The target is a DUF1330 domain-containing protein from Gammaproteobacteria.

Target sequence: MAAYAIVDVHIFDIADYLDYQQALGPLLREAGARYLARGGEFEVFAGHMQPERLIILEFPSHDRLRQFFQGDDYQALLPQQEACCRACVIGVSGLPEPTLP

Starting minibinder: GKKKKEVLKEFLEFVEQVEKLLQNEDDEQSRKIKELIKELKEKIKKSGPGDEKLIEEIFKLFEKLLVLVYDFYEGDPEFMRLMRAFIKFFKKQ

In silico complex, binder last:
Amino acid sequence: MAAYAIVDVHIFDIADYLDYQQALGPLLREAGARYLARGGEFEVFAGHMQPERLIILEFPSHDRLRQFFQGDDYQALLPQQEACCRACVIGVSGLPEPTLP
Amino acid sequence: GKKKKEVLKEFLEFVEQVEKLLQNEDDEQSRKIKELIKELKEKIKKSGPGDEKLIEEIFKLFEKLLVLVYDFYEGDPEFMRLMRAFIKFFKKQ
Repeated sequence: MAAYAIVDVHIFDIADYLDYQQALGPLLREAGARYLARGGEFEVFAGHMQPERLIILEFPSHDRLRQFFQGDDYQALLPQQEACCRACVIGVSGLPEPTLP
Repeated sequence: GKKKKEVLKEFLEFVEQVEKLLQNEDDEQSRKIKELIKELKEKIKKSGPGDEKLIEEIFKLFEKLLVLVYDFYEGDPEFMRLMRAFIKFFKKQ
């Protein structure tokens, strides 16, 4: 059952951000993650959210998502991440099967 | 001032190289980048000495371009080599 990381990124150093992204990419691939959205156009239809750059990552399971974000490899990148951006990251479990409202 | 104008010249060189890589591409991703490049070129042409607000707009648009090229073409060796060369220049500024 898939799980999803919902990420909002506020970039303040674009050159360092791109370096950070190149370091992050292989780790995400090793974790089995794939991008569903990365920096696409977005609209806020209700509420007070003020995102800048939205990313949606799919992981094979919530356990894999948790192991990635709590793991040593990702944690070792946090100083590099913090030097270039602020990121808000939440993880959410998917449904066992897609359902219609 | 004068160093920002030199940086704008390097922006133009970078966008022309990206255009060359995209000259035979007509998908949605390439069209988005080409439209942003067109906007960048027009704003750079209109910029003059002391037009600090327009220069700031150009820098913000260029940063957006860098992220889009990365997002769409990170797996392409030619784009990534061009990106890395330019990022090294940009960090020196």

All the structures and binding effects here come from computation, and none has been measured.

The first step makes two swaps in the binder's third helix: aspartate in place of Glu63 and leucine in place of Val67. Both original residues rest against the target's Ile14. The model suggests that the pair leaves affinity higher than before, and this design becomes the current lead. Asp63 still touches Ile14, while Leu67 also reaches the target's Ile11 and Tyr17. The longer leucine probably fills this hydrophobic patch better, though its effect can't be separated from the aspartate's.

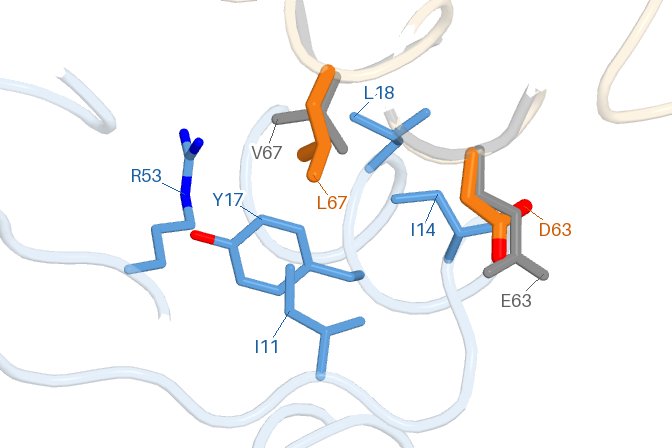
Leucine in place of Val67 and aspartate in place of Glu63, with old side chains in gray, new ones in orange, and the target's Ile11, Ile14, Tyr17, Leu18 and Arg53 in blue. In every panel, a dashed line is a polar contact in that particular model; some don't hold up in repeat predictions, and the text doesn't count them.

Next comes asparagine in place of Asp71, on the same helix. The aspartate forms salt bridges with the target's Arg38 and Arg53, and also lies against Arg38 with a backbone hydrogen bond to it. In this variant, predicted recognition of the target is far poorer than in the current lead. Asn71 keeps only a hydrogen bond to Arg53, and the binder shifts, pulling its Leu67 off the target's Tyr17. Asparagine is nearly the same shape as aspartate, so the missing negative charge is the likely cause.

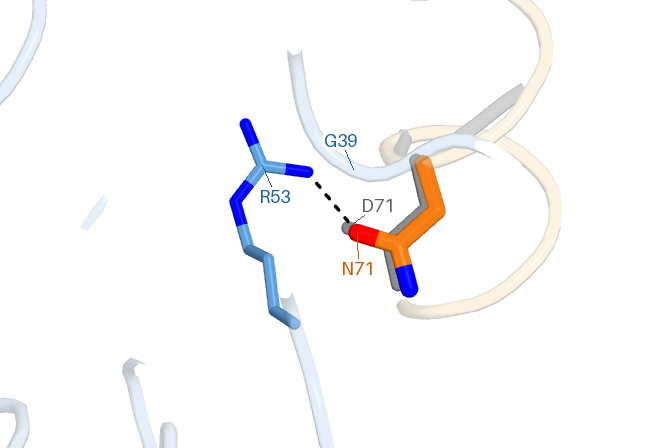
Asparagine in place of Asp71 near the target's Gly39 and Arg53, with the old binder overlaid on the new pose.

Step three puts alanine in place of Leu67, tyrosine in place of Met83 and arginine in place of Lys91. Leu67 covers the target's Ile14 patch, and Met83, on the fourth helix, grazes its Leu18. Lys91 sits against the target's Ala15 and Asp16, forming salt bridges with Asp16 and Asp19. Following these swaps, the binder is expected to bind much less tightly. No reliable bound arrangement emerges. Stripping away leucine's hydrophobic bulk is a plausible cause, but any of the three could contribute.

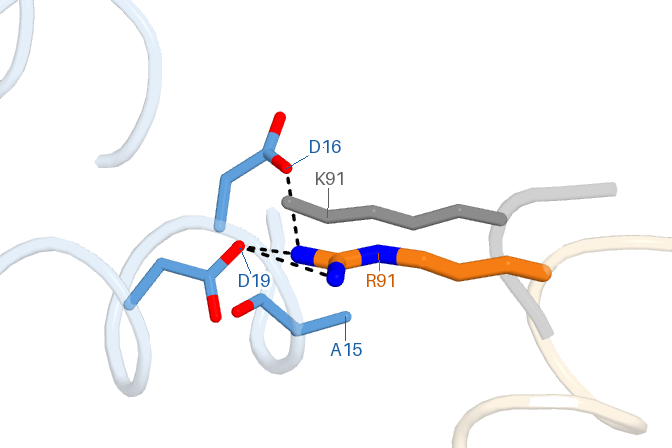
Arginine in place of Lys91, with the target's Ala15, Asp16 and Asp19.

Step four tries tryptophan in place of Leu66, tyrosine in place of Asp71 and histidine in place of Lys91. Leu66 leans on the target's Ile14, while the other two pair with its arginines and aspartates, respectively. Relative to the current lead, the swaps make the predicted interaction much weaker. The model can't place this binder with confidence. Giving up both charged residues probably hurts, and tryptophan may also crowd the interface.

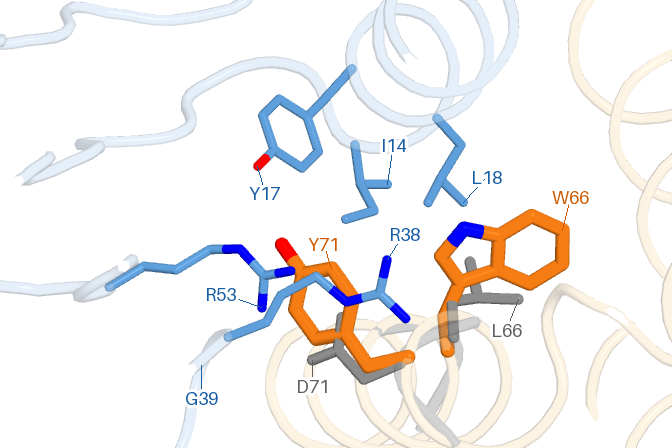
Tyrosine in place of Asp71 and tryptophan in place of Leu66, overlaid on the lead's pose near the target's Ile14, Leu18, Arg38 and Arg53.

Then comes glutamate in place of Asp71, the binder's link to the target's Arg38 and Arg53. The model suggests this leaves affinity lower than before. Glu71 keeps the salt bridge to Arg53 and still touches Arg38, but loses its salt bridge and hydrogen bond to the latter. Charge alone seems insufficient: one extra methylene apparently puts the carboxylate out of position to serve both arginines.

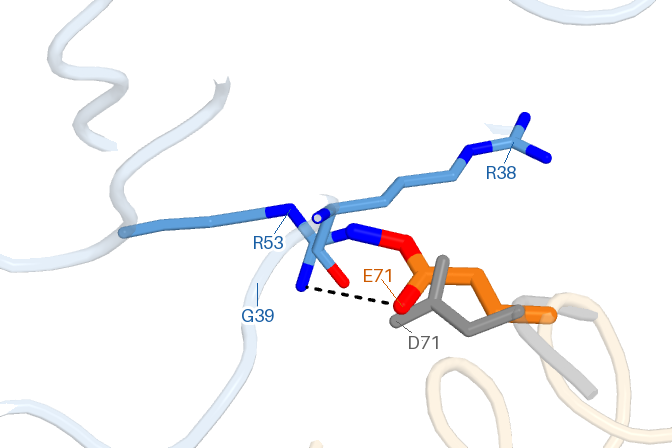
Glutamate in place of Asp71, with the target's Arg38, Gly39 and Arg53.

Step six puts proline in place of Arg84, a fourth-helix residue that hydrogen bonds to the target's Gln22. Computed recognition of the target is poorer than in the current lead. Pro84 makes no lasting contact, and the binder's Leu66 slips off the target's Ile14, although small contacts appear elsewhere. Proline can't donate a hydrogen bond and tends to distort helices, and either could explain the drop.

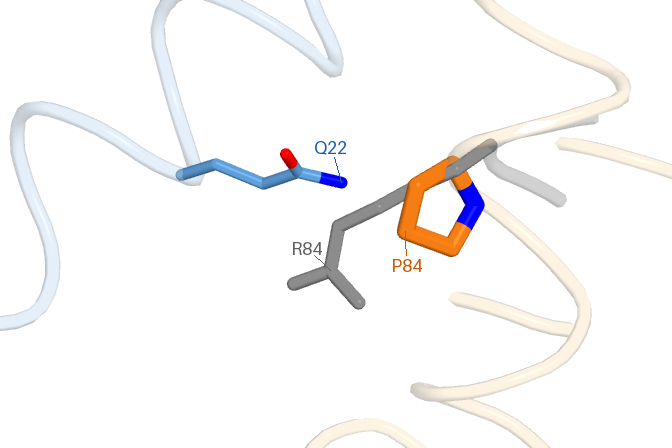
Proline in place of Arg84, with the target's Gln22.

Step seven combines isoleucine in place of Asp71 with histidine in place of Lys91. The old residues supply salt bridges to the target's arginines and aspartates. With these swaps, the binder is predicted to hold the target far less tightly. Its position on the target becomes uncertain. Isoleucine has no charge and histidine is mostly neutral, so both charged patches probably lose a partner.

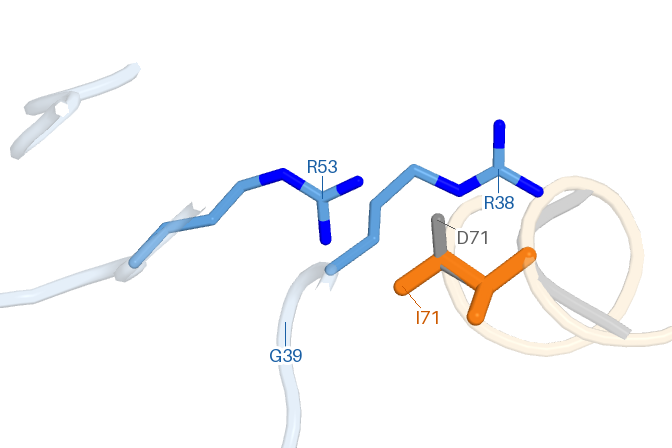
Isoleucine in place of Asp71, overlaid on the lead's pose beside the target's Arg38, Gly39 and Arg53.

Step eight tests tyrosine in place of Asp71 by itself, again replacing the partner of the target's Arg38 and Arg53. Relative to the current lead, the modelled interaction is weaker. Tyr71 lies against Arg53 but leaves Arg38, and the binder shifts so that its Tyr70 moves from the target's Gln21 toward Ile14 and Tyr17. A ring can pack against arginine, but that evidently doesn't make up for the salt bridges.

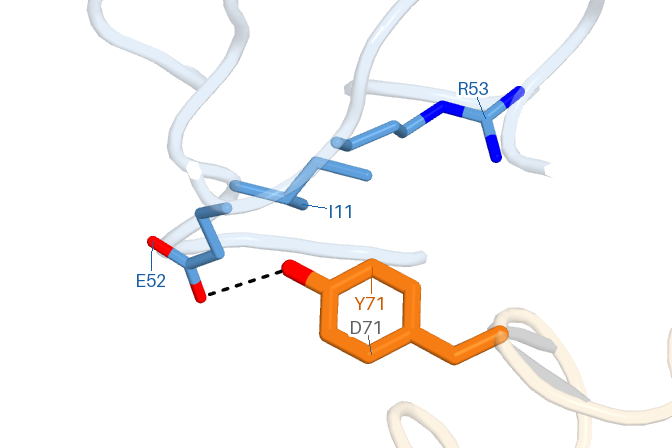
Tyrosine in place of Asp71 near the target's Ile11, Glu52 and Arg53, with the old binder overlaid on the new pose.

Next are tryptophan in place of Tyr70 and threonine in place of Ile87. Tyr70 rests on the target's Leu18 and Gln21, and Ile87 on its Ala15 and Leu18. The model suggests the pair leaves affinity about where it was, so the current lead stays. Trp70 extends to the target's Gln22, while the smaller Thr87 lets go of Leu18. A gain and a loss may be cancelling, or both swaps may matter little.

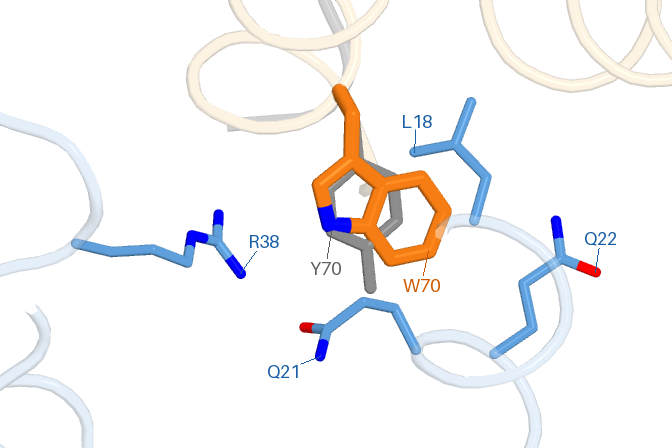
Tryptophan in place of Tyr70, with the target's Leu18, Gln21, Gln22 and Arg38.

Step ten puts isoleucine in place of Leu66, histidine in place of Tyr70 and asparagine in place of Asp71. The old residues touch the target's Ile14, its Leu18 and Gln21, and its two arginines, respectively. Predicted recognition is poorer than in the current lead. Ile66 adds contact with Leu18, His70 keeps tyrosine's partners, and this time Asn71 hydrogen bonds to both arginines. The drop is milder than with asparagine alone, but neutral hydrogen bonds still seem a poor substitute for salt bridges here.

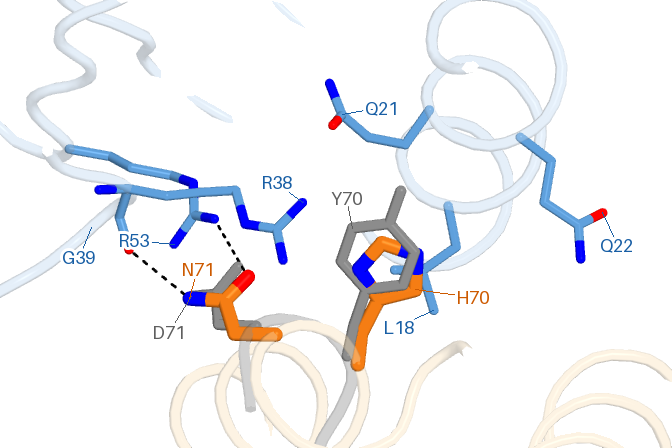
Asparagine in place of Asp71 and histidine in place of Tyr70, with the target's Leu18, Gln21, Arg38 and Arg53.

Step eleven brings alanine in place of Asp63, which touches the target's Ile14, and serine in place of Asp71, which bridges its arginines. Following these swaps, the binder is expected to bind far less tightly. The model finds no convincing way to dock it. Losing the charge at 71 fits the earlier results, while the alanine's share is unknown.

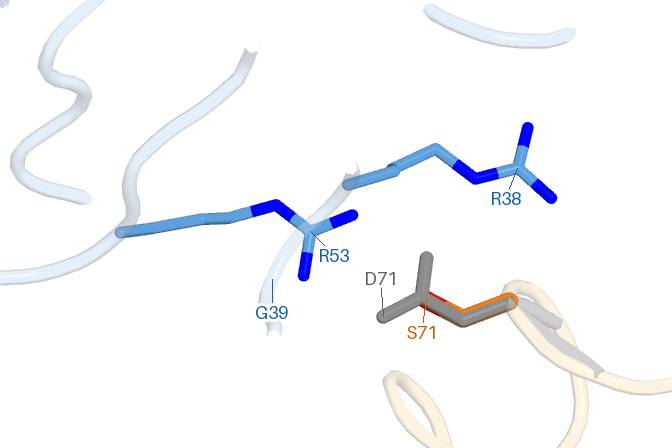
Serine in place of Asp71, overlaid on the lead's pose beside the target's Arg38, Gly39 and Arg53.

Step twelve tries asparagine in place of Arg84, the hydrogen bond partner of the target's Gln22. Relative to the current lead, the swap makes the predicted interaction stronger, and the variant takes over as lead. Asn84 keeps that bond. The binder's Met80 now settles against Gln22, and its Tyr70 hydrogen bonds to the backbone of the target's Gln21. A shorter polar side chain may let the surfaces sit closer together.

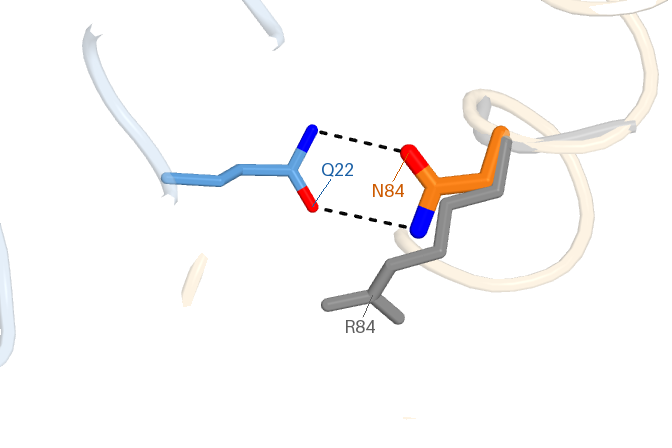
Asparagine in place of Arg84, with the target's Gln22.

Next is lysine in place of Ile87, which sits on the target's Ala15 and Leu18. The model suggests this leaves affinity lower than before. Lys87 keeps those contacts and adds a salt bridge to the target's Asp19 and a hydrogen bond to its Gln22. However, the binder's Met80 loses Gln22, and its Lys91 no longer lies against Asp16. The new polar bonds may not repay the cost of disturbing these neighbours and putting a charge beside hydrophobic surface.

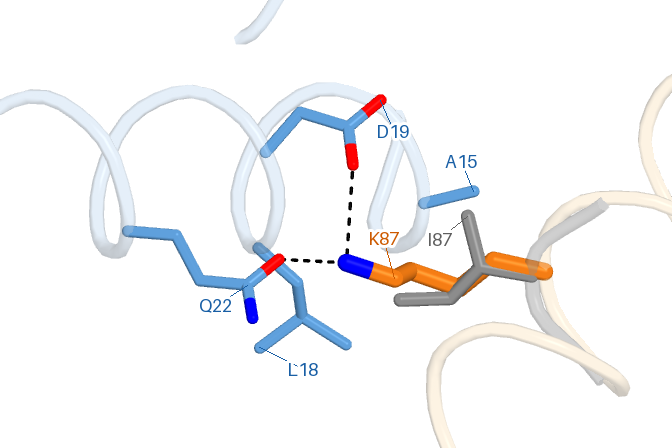
Lysine in place of Ile87, with the target's Ala15, Leu18, Asp19 and Gln22.

Step fourteen combines asparagine in place of Gly1, lysine in place of Phe59 and lysine in place of Ile87. Only Ile87 has steady contact with the target, at Ala15 and Leu18. Computed recognition is poorer than in the current lead. Asn1 and Lys59 stay clear of the target, while Lys87 makes the same bonds as before. The same neighbouring contacts vanish, along with the bond from the binder's Asn84 to the target's Gln22. Lys87 is the likely cause, given its effect alone.

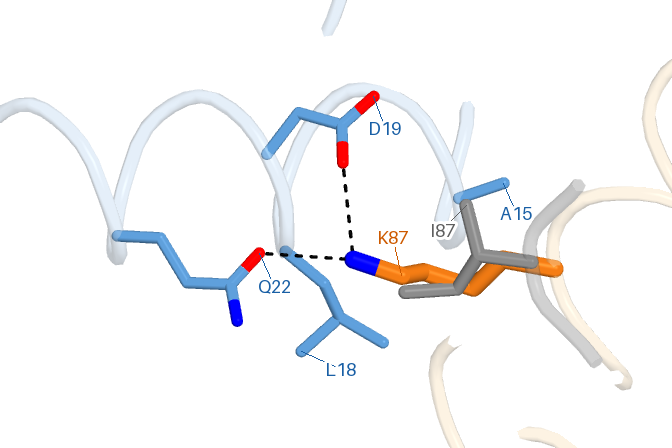
Lysine in place of Ile87 in this variant, beside the target's Ala15, Leu18, Asp19 and Gln22.

Step fifteen puts lysine in place of Leu68, aspartate in place of Glu74 and valine in place of Met83. Leu68 has no steady target contact, Glu74 reaches from a loop to form a salt bridge with the target's Arg38, and Met83 brushes its Leu18. With these swaps, the binder is predicted to bind more tightly, and it becomes the current lead. Lys68 just reaches the target's Gly39, Asp74 keeps the salt bridge, and Val83 still only brushes Leu18. The binder's Tyr70 loses its bond to the backbone of the target's Gln21. These contacts don't explain the gain, and no single swap can be credited.

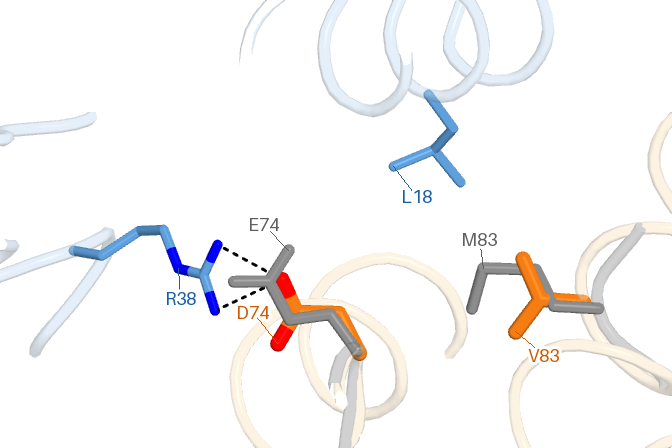
Aspartate in place of Glu74 and valine in place of Met83, with the target's Leu18 and Arg38.

Then come aspartate in place of Asn24, in a loop, and arginine in place of Lys41, on the second helix. Neither old residue has lasting contact with the target. The predicted interaction is neither stronger nor weaker, and the current lead stays. The binder's Phe90 gains contact with the target's Ala15, but the new side chains remain off the interface, which probably explains the indifference.

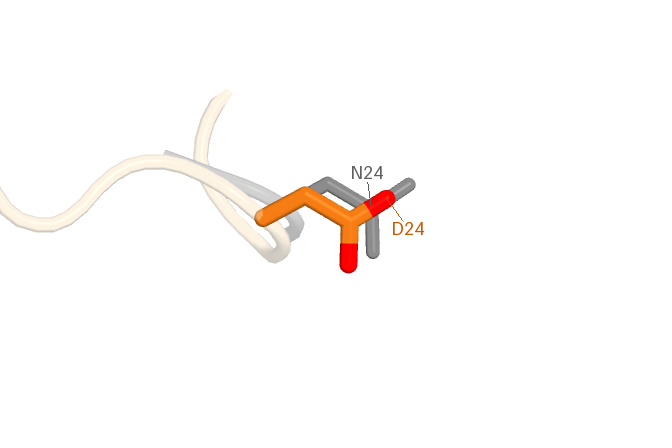
Aspartate in place of Asn24, with no target residue near enough to draw.

Step seventeen tries glutamate in place of Gln29, which is off the interface, and methionine in place of Phe90, which skims the target's Ala15. The model suggests affinity stays about where it was, so neither swap is kept. Glu29 makes no steady contact, and Met90 skims Ala15 in turn. Such a peripheral spot seems to accept either hydrophobic residue.

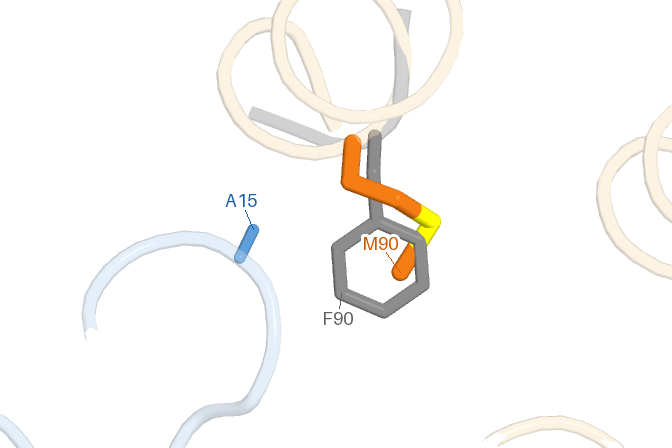
Methionine in place of Phe90, with the target's Ala15.

Step eighteen puts phenylalanine in place of Leu67 and leucine in place of Ile87. In the current lead, Leu67 nestles among the target's Ile11, Ile14, Tyr17 and Arg53, while Ile87 covers its Ala15 and Leu18. Predicted recognition is far poorer in this variant. Both new residues keep those contacts and Phe67 adds Leu18, but the binder's Lys91 loses its salt bridge to the target's Asp16. The ring may be too bulky for the patch, though Leu87 could share the blame.

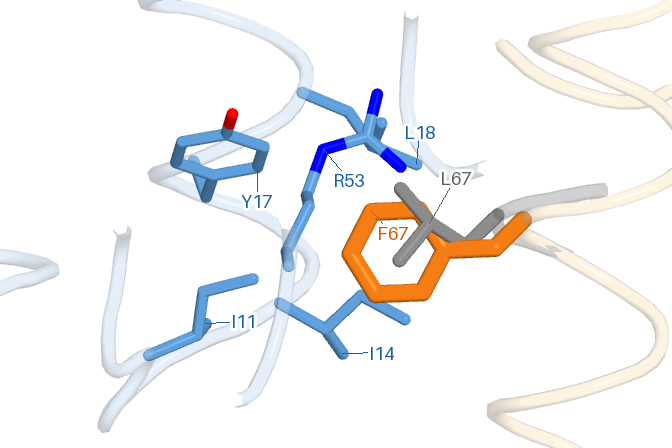
Phenylalanine in place of Leu67, with the target's Ile11, Ile14, Tyr17, Leu18 and Arg53.

Step nineteen is alanine in place of Leu66, which now rests on the target's Ile14 and Leu18. Following this swap, the binder is expected to bind less tightly. Ala66 hardly reaches either residue, though the binder's Phe86 picks up contact with Ile14. The likely cost is a gap in the hydrophobic packing.

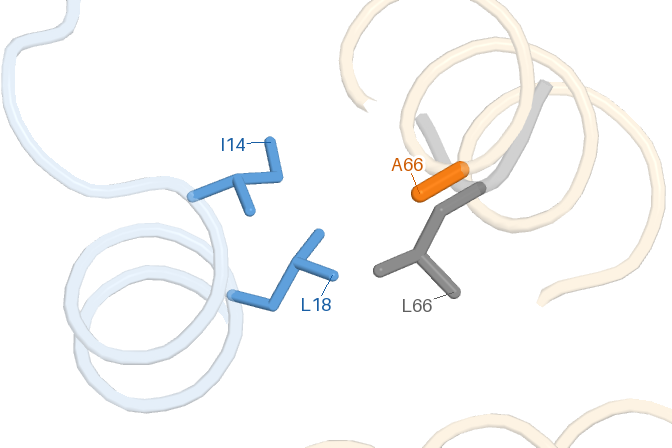
Alanine in place of Leu66, with the target's Ile14 and Leu18.

The best design overall is the one from step fifteen, carrying Asp63, Leu67, Lys68, Asp74, Val83 and Asn84. Its predicted binding is far better than the starting design's, and its interface is modelled with confidence.

Final sequence: GKKKKEVLKEFLEFVEQVEKLLQNEDDEQSRKIKELIKELKEKIKKSGPGDEKLIEEIFKLFDKLLLKVYDFYDGDPEFMRLVNAFIKFFKKQ

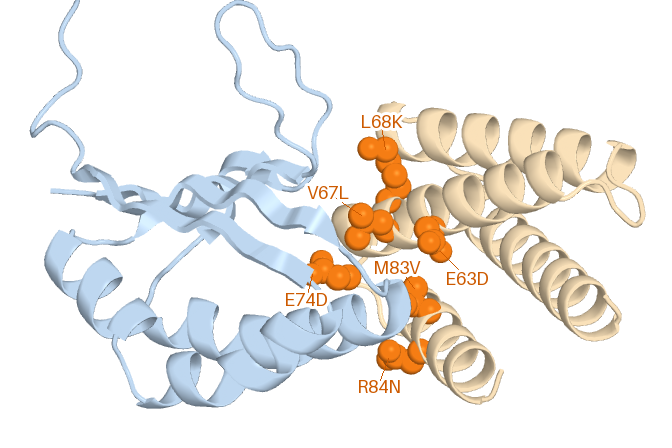
The whole final complex, with the target in pale blue, the binder in pale orange and side chains that differ from the start as orange spheres.

The predictions favor a binder that covers the target's hydrophobic patch around Ile14 and Leu18 and matches the charges on either side. That means leucines at binder positions 66 and 67, an aromatic residue at 70 and isoleucine at 87. The clearest preference is for aspartate at 71, whose charge and short reach suit the target's Arg38 and Arg53, with another acidic residue at 74 also meeting Arg38. The favored design keeps Lys91 facing the target's Asp16 and Asp19, although that position was never changed alone, and has a short polar asparagine at 84 for the target's Gln22.

The predictions argue against replacing the binder's Asp71, even with glutamate, and against alanine at 66, proline at 84 or lysine at 87. Both alanine and phenylalanine at 67 are suspect, though each was tried only alongside other swaps. Extra contacts alone are a poor guide, since on this target the model appears to favor side chains that fit without unsettling their neighbours.